Designing a minibinder against a MurR/RpiR family transcriptional regulator from Bacillaceae

Target sequence: MEYLAENLIYGIECSMSKFTRTEEELAKYILQQPDEVSQLTISQIAKKLHISPATITRFCQKLTFSGFNEFRHELKRFVDLQNTPTIMKNIKQVDYFAKLYQDHLEPV

Starting binder: DEDKVYISRLNVSRAKDGTIYVSALLSNKNKELVGMIVVGVNEKDISKVYRGPGLFESSEEIRKQAAKLAEEIARFLKEELQQ

Folding the sequences together gives this model.
């Protein structure tokens, strides 16, 4: 049993230096727009990024998923965890951290 | 100013093994993603610390700021978990 949110983030982070240019662009898109990606089909993503669906499948398999559908399922869990205040309420230190480093926060 | 690092999407999660992870995306002033921070500290053994290298190609100044932020996050987590 694994926490796939960790596997997603940890897997991307561990592989970042070894991504091809295409994989890097895919990873950047996923990291910056995870909610959008979780709602799209593999064909829609392939079209948006001008890459093949096979490239997306291989990327997901490199991250230890069976394919895009399993990857998308776990990406959806990751997005839901980010939007759920339960973890944030139990660890209020995230808000403290953000205030401490507010000069580094991206403008909305 | 020119090589300032910005953070977004700060997230805290707990792994099955009791590791508390803090993660965030790192961007430059042009909102270009330069990498991410992942810091993990095990709540049952705070000597077990994960600090991932998570930068795409970036300047030395960005690398220094990212390392400083990751170290500060790790220090904060260890202190909170000791209490």
């Amino acid at each position: 049993m694994e926490y796939l949110a960790e596997n997603l983030i940890y897997g991307i982070e561990c592989s970042m230096s070894k991504f091809t240019r295409t994989e890097e662009e895919l990873a950047k898109y996923i990291l910056q727009q995870p909610d959008e990606v979780s709602q799209l089909t593999i064909s829609q993503i392939a079209k948006k990024l001008h890459i093949s669906p096979a490239t997306i499948t291989r990327f997901c398999q490199k991250l230890t998923f069976s394919g895009f559908n399993e990857f998308r399922h776990e990406l959806k869990r990751f997005v839901d965890l980010q939007n759920t205040p339960t973890i944030m309420k139990n660890i209020k230190q995230v808000d403290y951290f953000a205030k401490l480093y507010q000069d580094h926060l991206e403008p909305v | 100013d020119e090589d300032k690092v910005y953070i977004s999407r700060l997230n805290v999660s707990r792994a099955k093994d009791g590791t508390i992870y803090v993660s965030a995306l790192l961007s430059n002033k042009n909102k270009e993603l330069v990498g991410m921070i992942v810091v993990g500290v095990n709540e049952k053994d705070i000597s077990k610390v994960y600090r991932g290298p998570g930068l795409f190609e970036s300047s030395e100044e960005i690398r220094k700021q990212a390392a400083k932020l990751a170290e500060e996050i790790a220090r904060f987590l260890k202190e909170e978990l000791q209490q």

All structures and outcomes here are computed predictions, and none has been checked by experiment.

1. The starting binder is the first parent sequence, the design to beat. Its S23, on strand 2, only grazes target I9. What does S23D do? Result: It ranks far lower, with no reliable binding mode predicted. A carboxylate may be costly beside this hydrophobic residue.

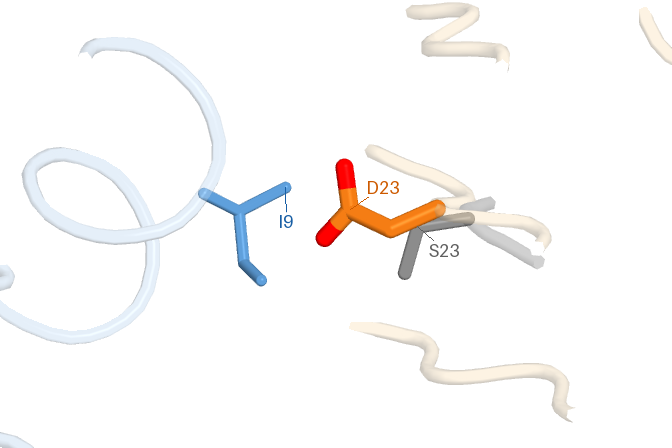
S23D overlaid on the parent's pose near target I9, with the old side chain gray, the new one orange and target residues blue. Here and below, any dashes link polar atoms that lie close in one sampled model; the discussion ignores those that don't recur across predictions.

2. Binder V12, on strand 1, rests against target I91. How does V12F compare? Result: The change is expected to hurt, and the binder's placement becomes uncertain. The ring may be too bulky here.

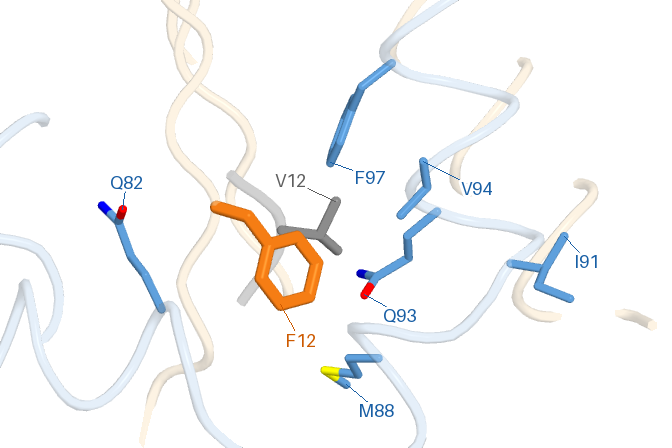
V12F among target M88, I91, V94 and F97.

3. Binder Y6 lies against target H104, L105 and E106, binder K16 meets target Y3, and binder F76 covers target Q93, Y96 and F97. Binder S13 has no stable partner. What about Y6V+S13N+K16Y+F76N? Result: The variant ranks far lower and has no dependable pose. Removing two interface rings could be responsible, though the changes cannot be separated.

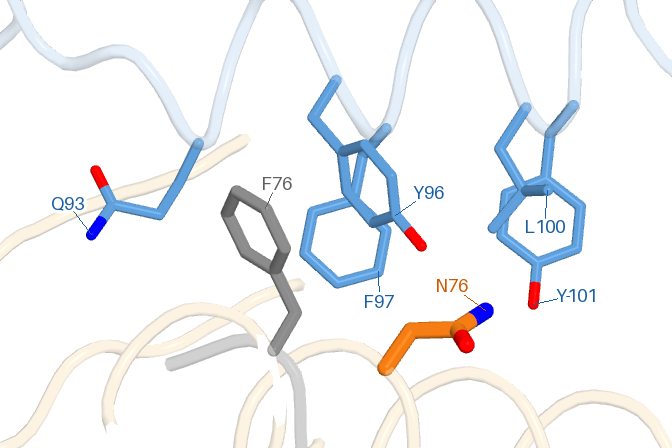
F76N near target Q93, Y96 and F97.

4. On the binder's helix, E72 brushes target Y101. How does E72Y fare? Result: It ranks lower, with no clear docking arrangement. The parent's slight contact does not explain why.

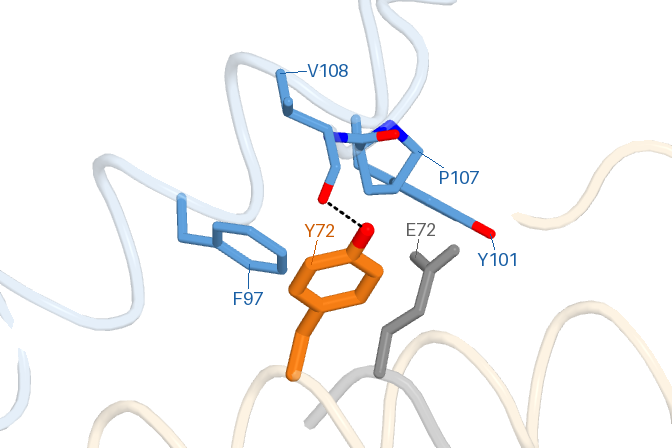
E72Y near target F97 and Y101.

5. Binder loop residue L33 contacts target K28, L31 and Q32, binder G54 skims target E13 and M16, and binder Q65 has no regular contact. What follows from L33I+G54A+Q65L? Result: The set is expected to hurt badly, leaving the pose unresolved. Earlier branching at 33 or an added methyl at 54 might spoil a close fit.

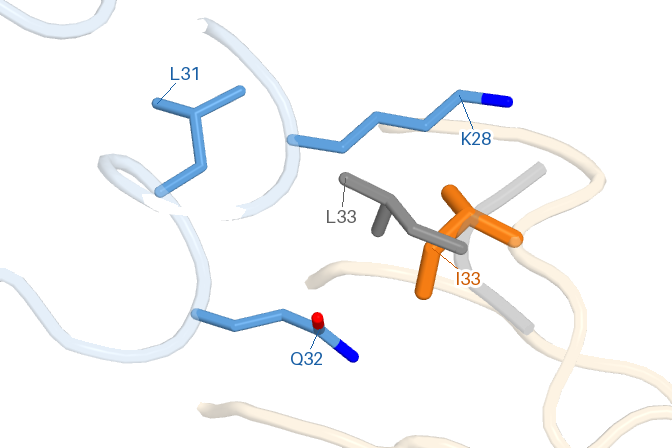
L33I beside target K28, L31 and Q32.

6. Binder L10 sits against target V94, and binder G52, on strand 4, just reaches target E13. What does L10R+G52L do? Result: It ranks far lower, and no trustworthy complex emerges. Charge at a hydrophobic contact and bulk replacing glycine are both plausible causes.

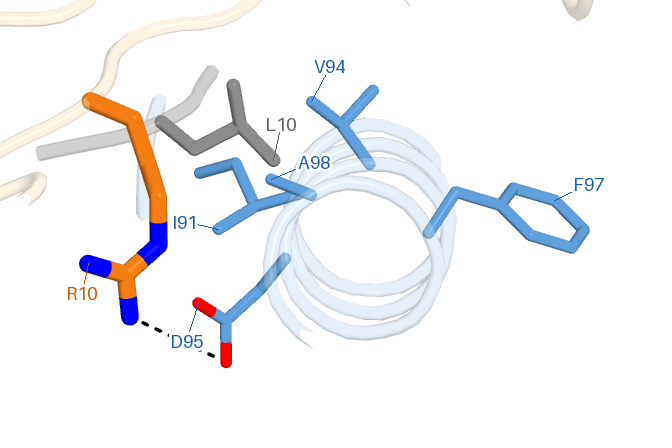
L10R among target I91, V94 and F97.

7. Helix residue F76 of the binder touches target Q93, Y96 and F97. What happens with F76A alone? Result: This is expected to help, and it becomes the parent sequence. Alanine keeps the Y96 and F97 contacts, while binder L10, L25 and L69 pick up target A98, I9 and H104, respectively. A small side chain may let the helix settle closer.

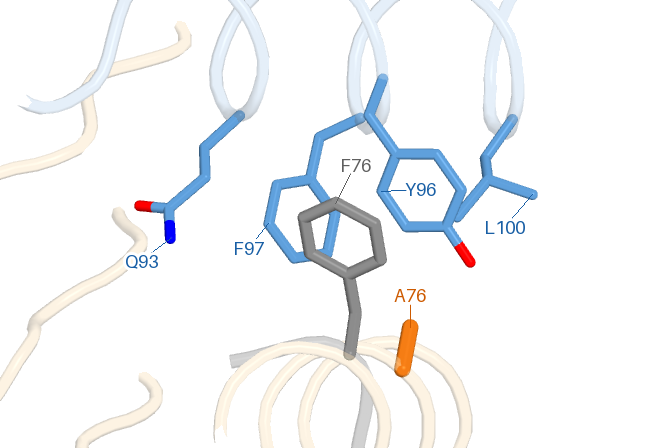
F76A facing target Q93, Y96 and F97.

8. Binder R14, on strand 1, makes glancing contact with target K89. How does R14E compare? Result: It ranks far lower, without a convincing pose. The contacts offer no explanation, since glutamate would ordinarily suit a neighbouring lysine.

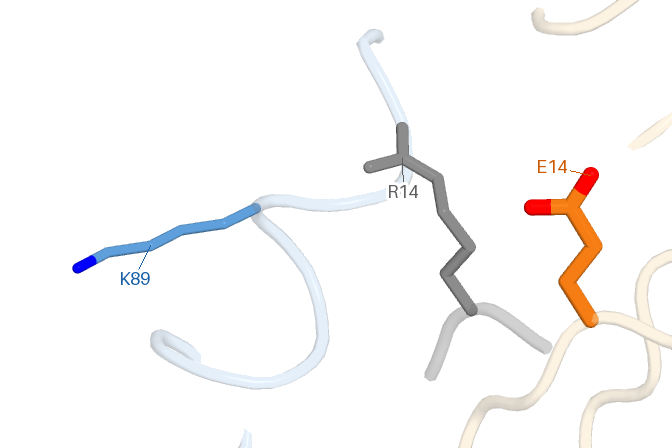
R14E near target K89.

9. Binder P53, on strand 4, hardly reaches target E13. What does P53V do? Result: The variant ranks higher and is carried forward. The backbone of binder V53 hydrogen-bonds to E13, probably using the amide hydrogen that proline lacks. Binder L33 also gains a backbone hydrogen bond to target Q32.

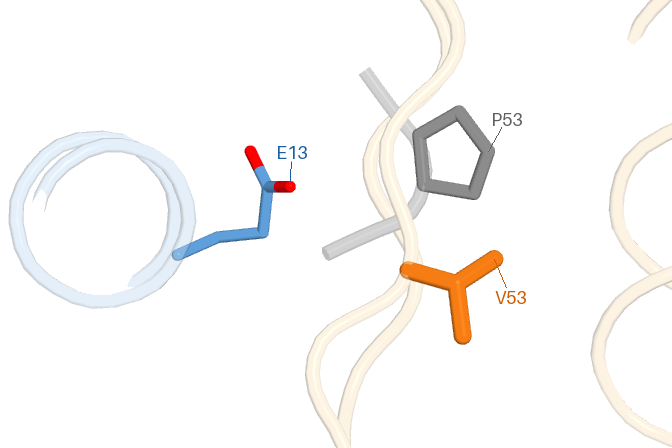
P53V beside target E13.

10. Binder L33 contacts target K28, L31 and Q32, and binder A76 meets target F97. What about L33W+A76L? Result: The pair is expected to hurt considerably. The binder shifts, its W33 lacks the K28 contact and the Q32 hydrogen bond, and its L76 has no lasting partner. Either enlargement may be too much.

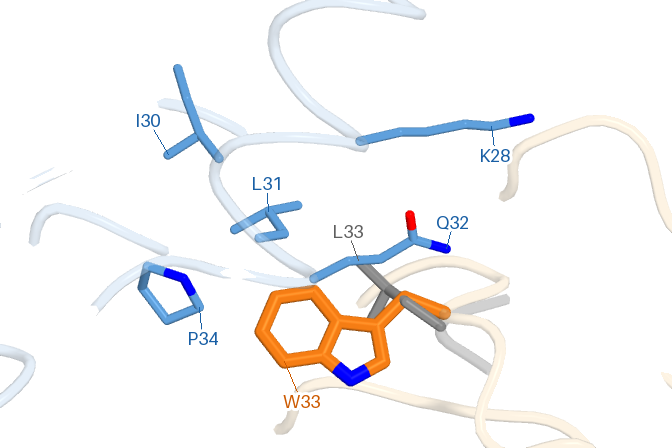
L33W near target K28, L31 and Q32.

11. Binder V38 contacts target I9, Y10 and E13, and binder F56 spans target M16, A27, K28 and L31. Binder L55 grazes target M16, while binder E72 meets target H104. How does V38L+L55E+F56A+E72G fare? Result: It ranks far lower, with no settled pose. Losing the broad ring contact at 56 is one likely contributor.

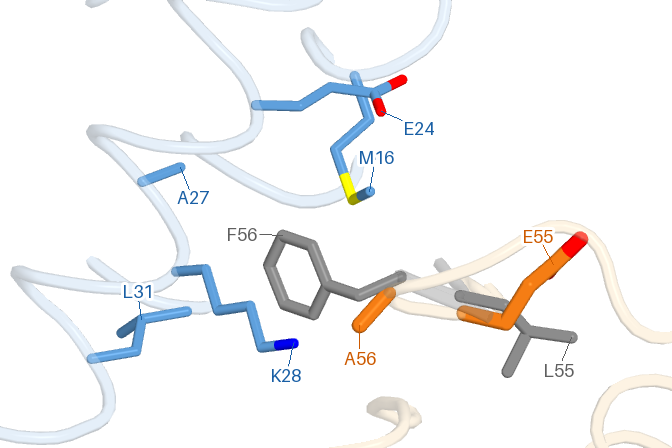
F56A and L55E overlaid on the parent's pose near target M16, A27, K28 and L31.

12. Binder R14 now brushes target L4, binder S23 meets target I9, and binder E80 meets target Q93. Binder E79 has no consistent contact. What follows from R14Y+S23K+E79Y+E80Y? Result: The combination ranks lower. Binder K23 forms a salt bridge with target E6, and binder Y80 adds target K92, but the pose moves. Losing the bond from binder L33 to target Q32, among other contacts, may outweigh these gains.

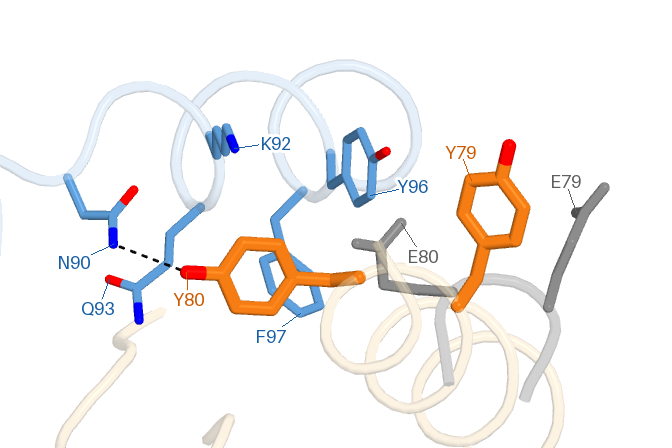
E80Y and E79Y near target K92, Q93 and Y96.

13. On strand 1, binder N11 lightly touches target A5, E6 and I9, and binder R14 skims target L4. What does N11F+R14E do? Result: The pair is expected to help, and both enter the parent sequence. Binder F11 nestles against target I9, F78 and Q82, and binder E14 meets target I87. The backbones of binder V12 and K16 bond to target Q82 and E6, respectively. The ring plausibly fills a hydrophobic site, although N11F is never tested alone and round 8 tested R14E on a different parent.

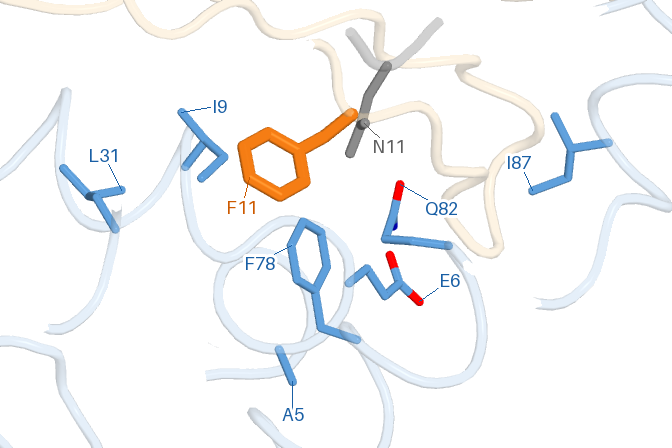
N11F among target I9, L31, F78 and Q82.

14. Binder L10 now lies against target Y101, binder L55 grazes target M16, and binder F56 covers target M16, E24, K28 and L31. How does L10M+L55F+F56Y compare? Result: It ranks lower. Positions 10 and 55 gain no partners, binder Y56 lacks the L31 contact, and binder S23 loses a hydrogen bond to target N7. Either loss could matter.

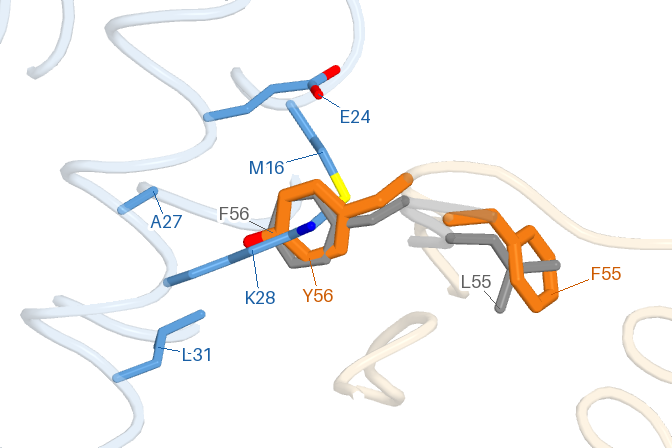
F56Y and L55F near target M16, E24, K28 and L31.

15. Binder A15 touches target E6. On the helix, binder E72 skims target L100 and H104, and binder E80 contacts target I91 and K92. What about A15M+E72P+E80A? Result: This set ranks higher and is kept. Binder M15 reaches target N7 and Y10, binder P72 sits against target Y96 and L100, and binder A80 meets target N90 and I91. Compact, uncharged helix residues may suit this largely hydrophobic surface, though the credit cannot be divided.

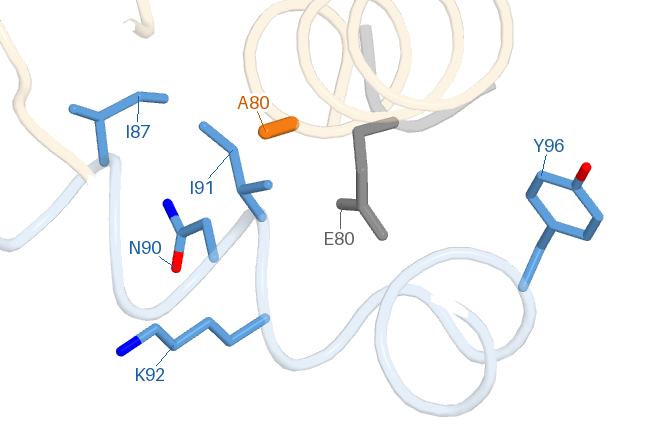
E80A near target N90, I91 and K92.

16. Binder K4, S27 and V53 hydrogen-bond to target D103, E106 and E13, respectively, and binder P72 contacts target Y96 and L100. What does K4R+S27I+V53L+P72V do? Result: It is expected to hurt severely, and no credible pose remains. Isoleucine cannot replace serine's hydroxyl, which may be part of the cause.

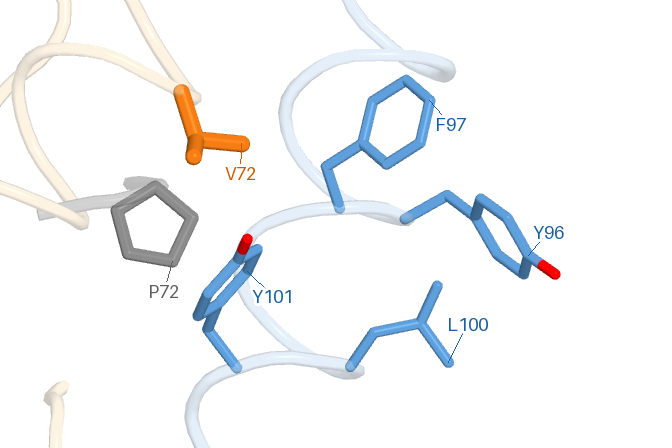
P72V near target Y96 and L100.

17. Binder loop residue V5 only brushes target H104. How does V5I fare? Result: It ranks about level, so the parent sequence stays. Isoleucine makes the same marginal contact, suggesting its extra carbon adds little.

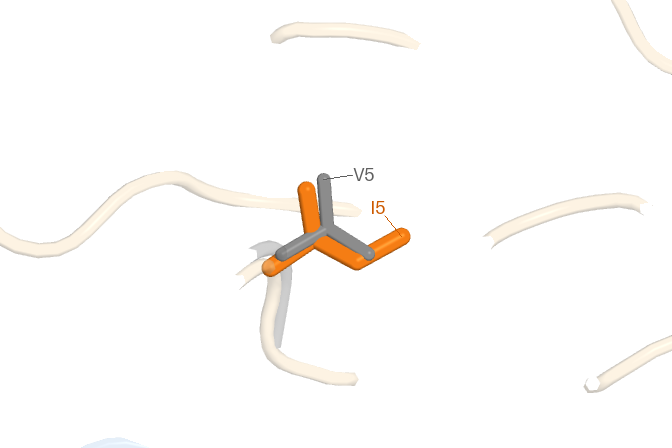
V5I, with no target residue close enough to draw.

18. Binder K31 grazes target Q32 and E106 through V108. Binder Y50 lies against target Y10 and hydrogen-bonds to target E13, while binder L69 contacts target L100 and H104. What follows from K31A+Y50K+L69M? Result: The variant ranks lower. The pose shifts, binder A31 and K50 have no stable partners, and binder M69 meets target Q102 instead. Binder Y6 also loses target H104 and L105, so several anchors seem to loosen together.

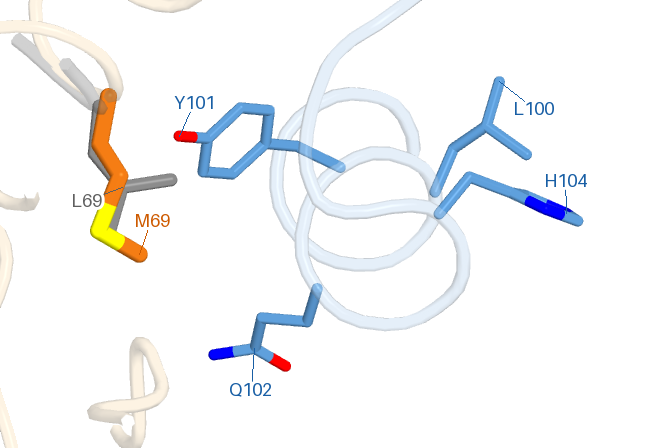
L69M near target L100, Q102 and H104.

19. Binder V5 brushes target H104, binder S8 touches target E106, and binder M36, on strand 3, contacts target E13, M16 and L31. Binder K61's predecessor, E61, has no regular partner. What does V5I+S8A+M36L+E61K do? Result: The set is expected to help, and all of it is retained. Binder L36 trades target L31 for I9, and binder F11 picks up L31. Binder A8 scarcely touches the target, and binder K61 still has no partner. Better hydrophobic packing may explain the gain, but only V5I has been tested alone, and it was neutral.

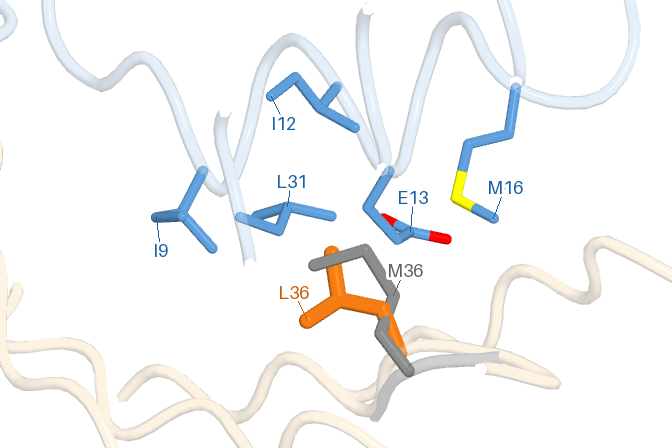
M36L among target I9, E13, M16 and L31.

The best design comes from round 19. It ranks far higher than the start, and its interface is predicted with confidence.

Final binder: DEDKIYIARLFVSEMKDGTIYVSALLSNKNKELVGLIVVGVNEKDISKVYRGVGLFESSEKIRKQAAKLAEPIARALKEALQQ

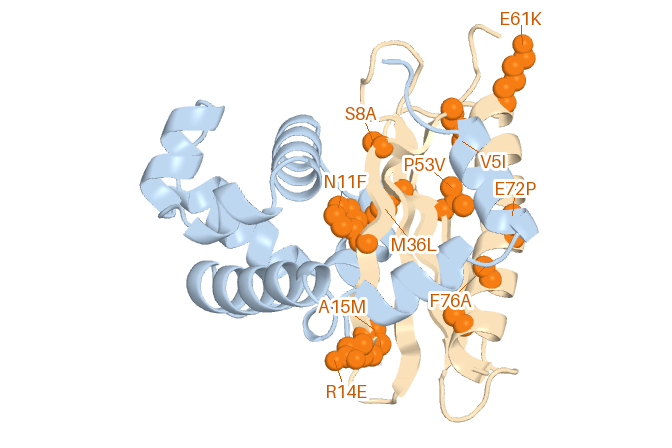
The final complex, with the target pale blue, the binder pale orange and side chains that differ from the start as orange spheres.

The predictions favor hydrophobic coverage anchored by hydrogen bonds. On the binder's sheet and loops, F11 meets target I9, L31, F78 and Q82, L36 meets target I9, E13 and M16, and F56 spans target M16, E24, K28 and L31. Target E13 takes hydrogen bonds from binder Y50 and the backbone at 53, where valine is preferred to proline. Binder Y6, I7 and S27 hold target H104 through P107 with a ring, a backbone pairing and a hydroxyl. Binder E14 ends up in a salt bridge with target R77.

Across target I91, Y96, F97 and L100, the predictions favor compact helix residues: binder P72, A80 and, with the clearest evidence, A76.

They disfavor aspartate at binder position 23, phenylalanine at 12, tyrosine at 72 and R14E on its own. Every variant replacing binder Y6, L10, S27, L33, Y50 or F56 also ranks lower, so these are best kept, although each was changed only alongside other residues.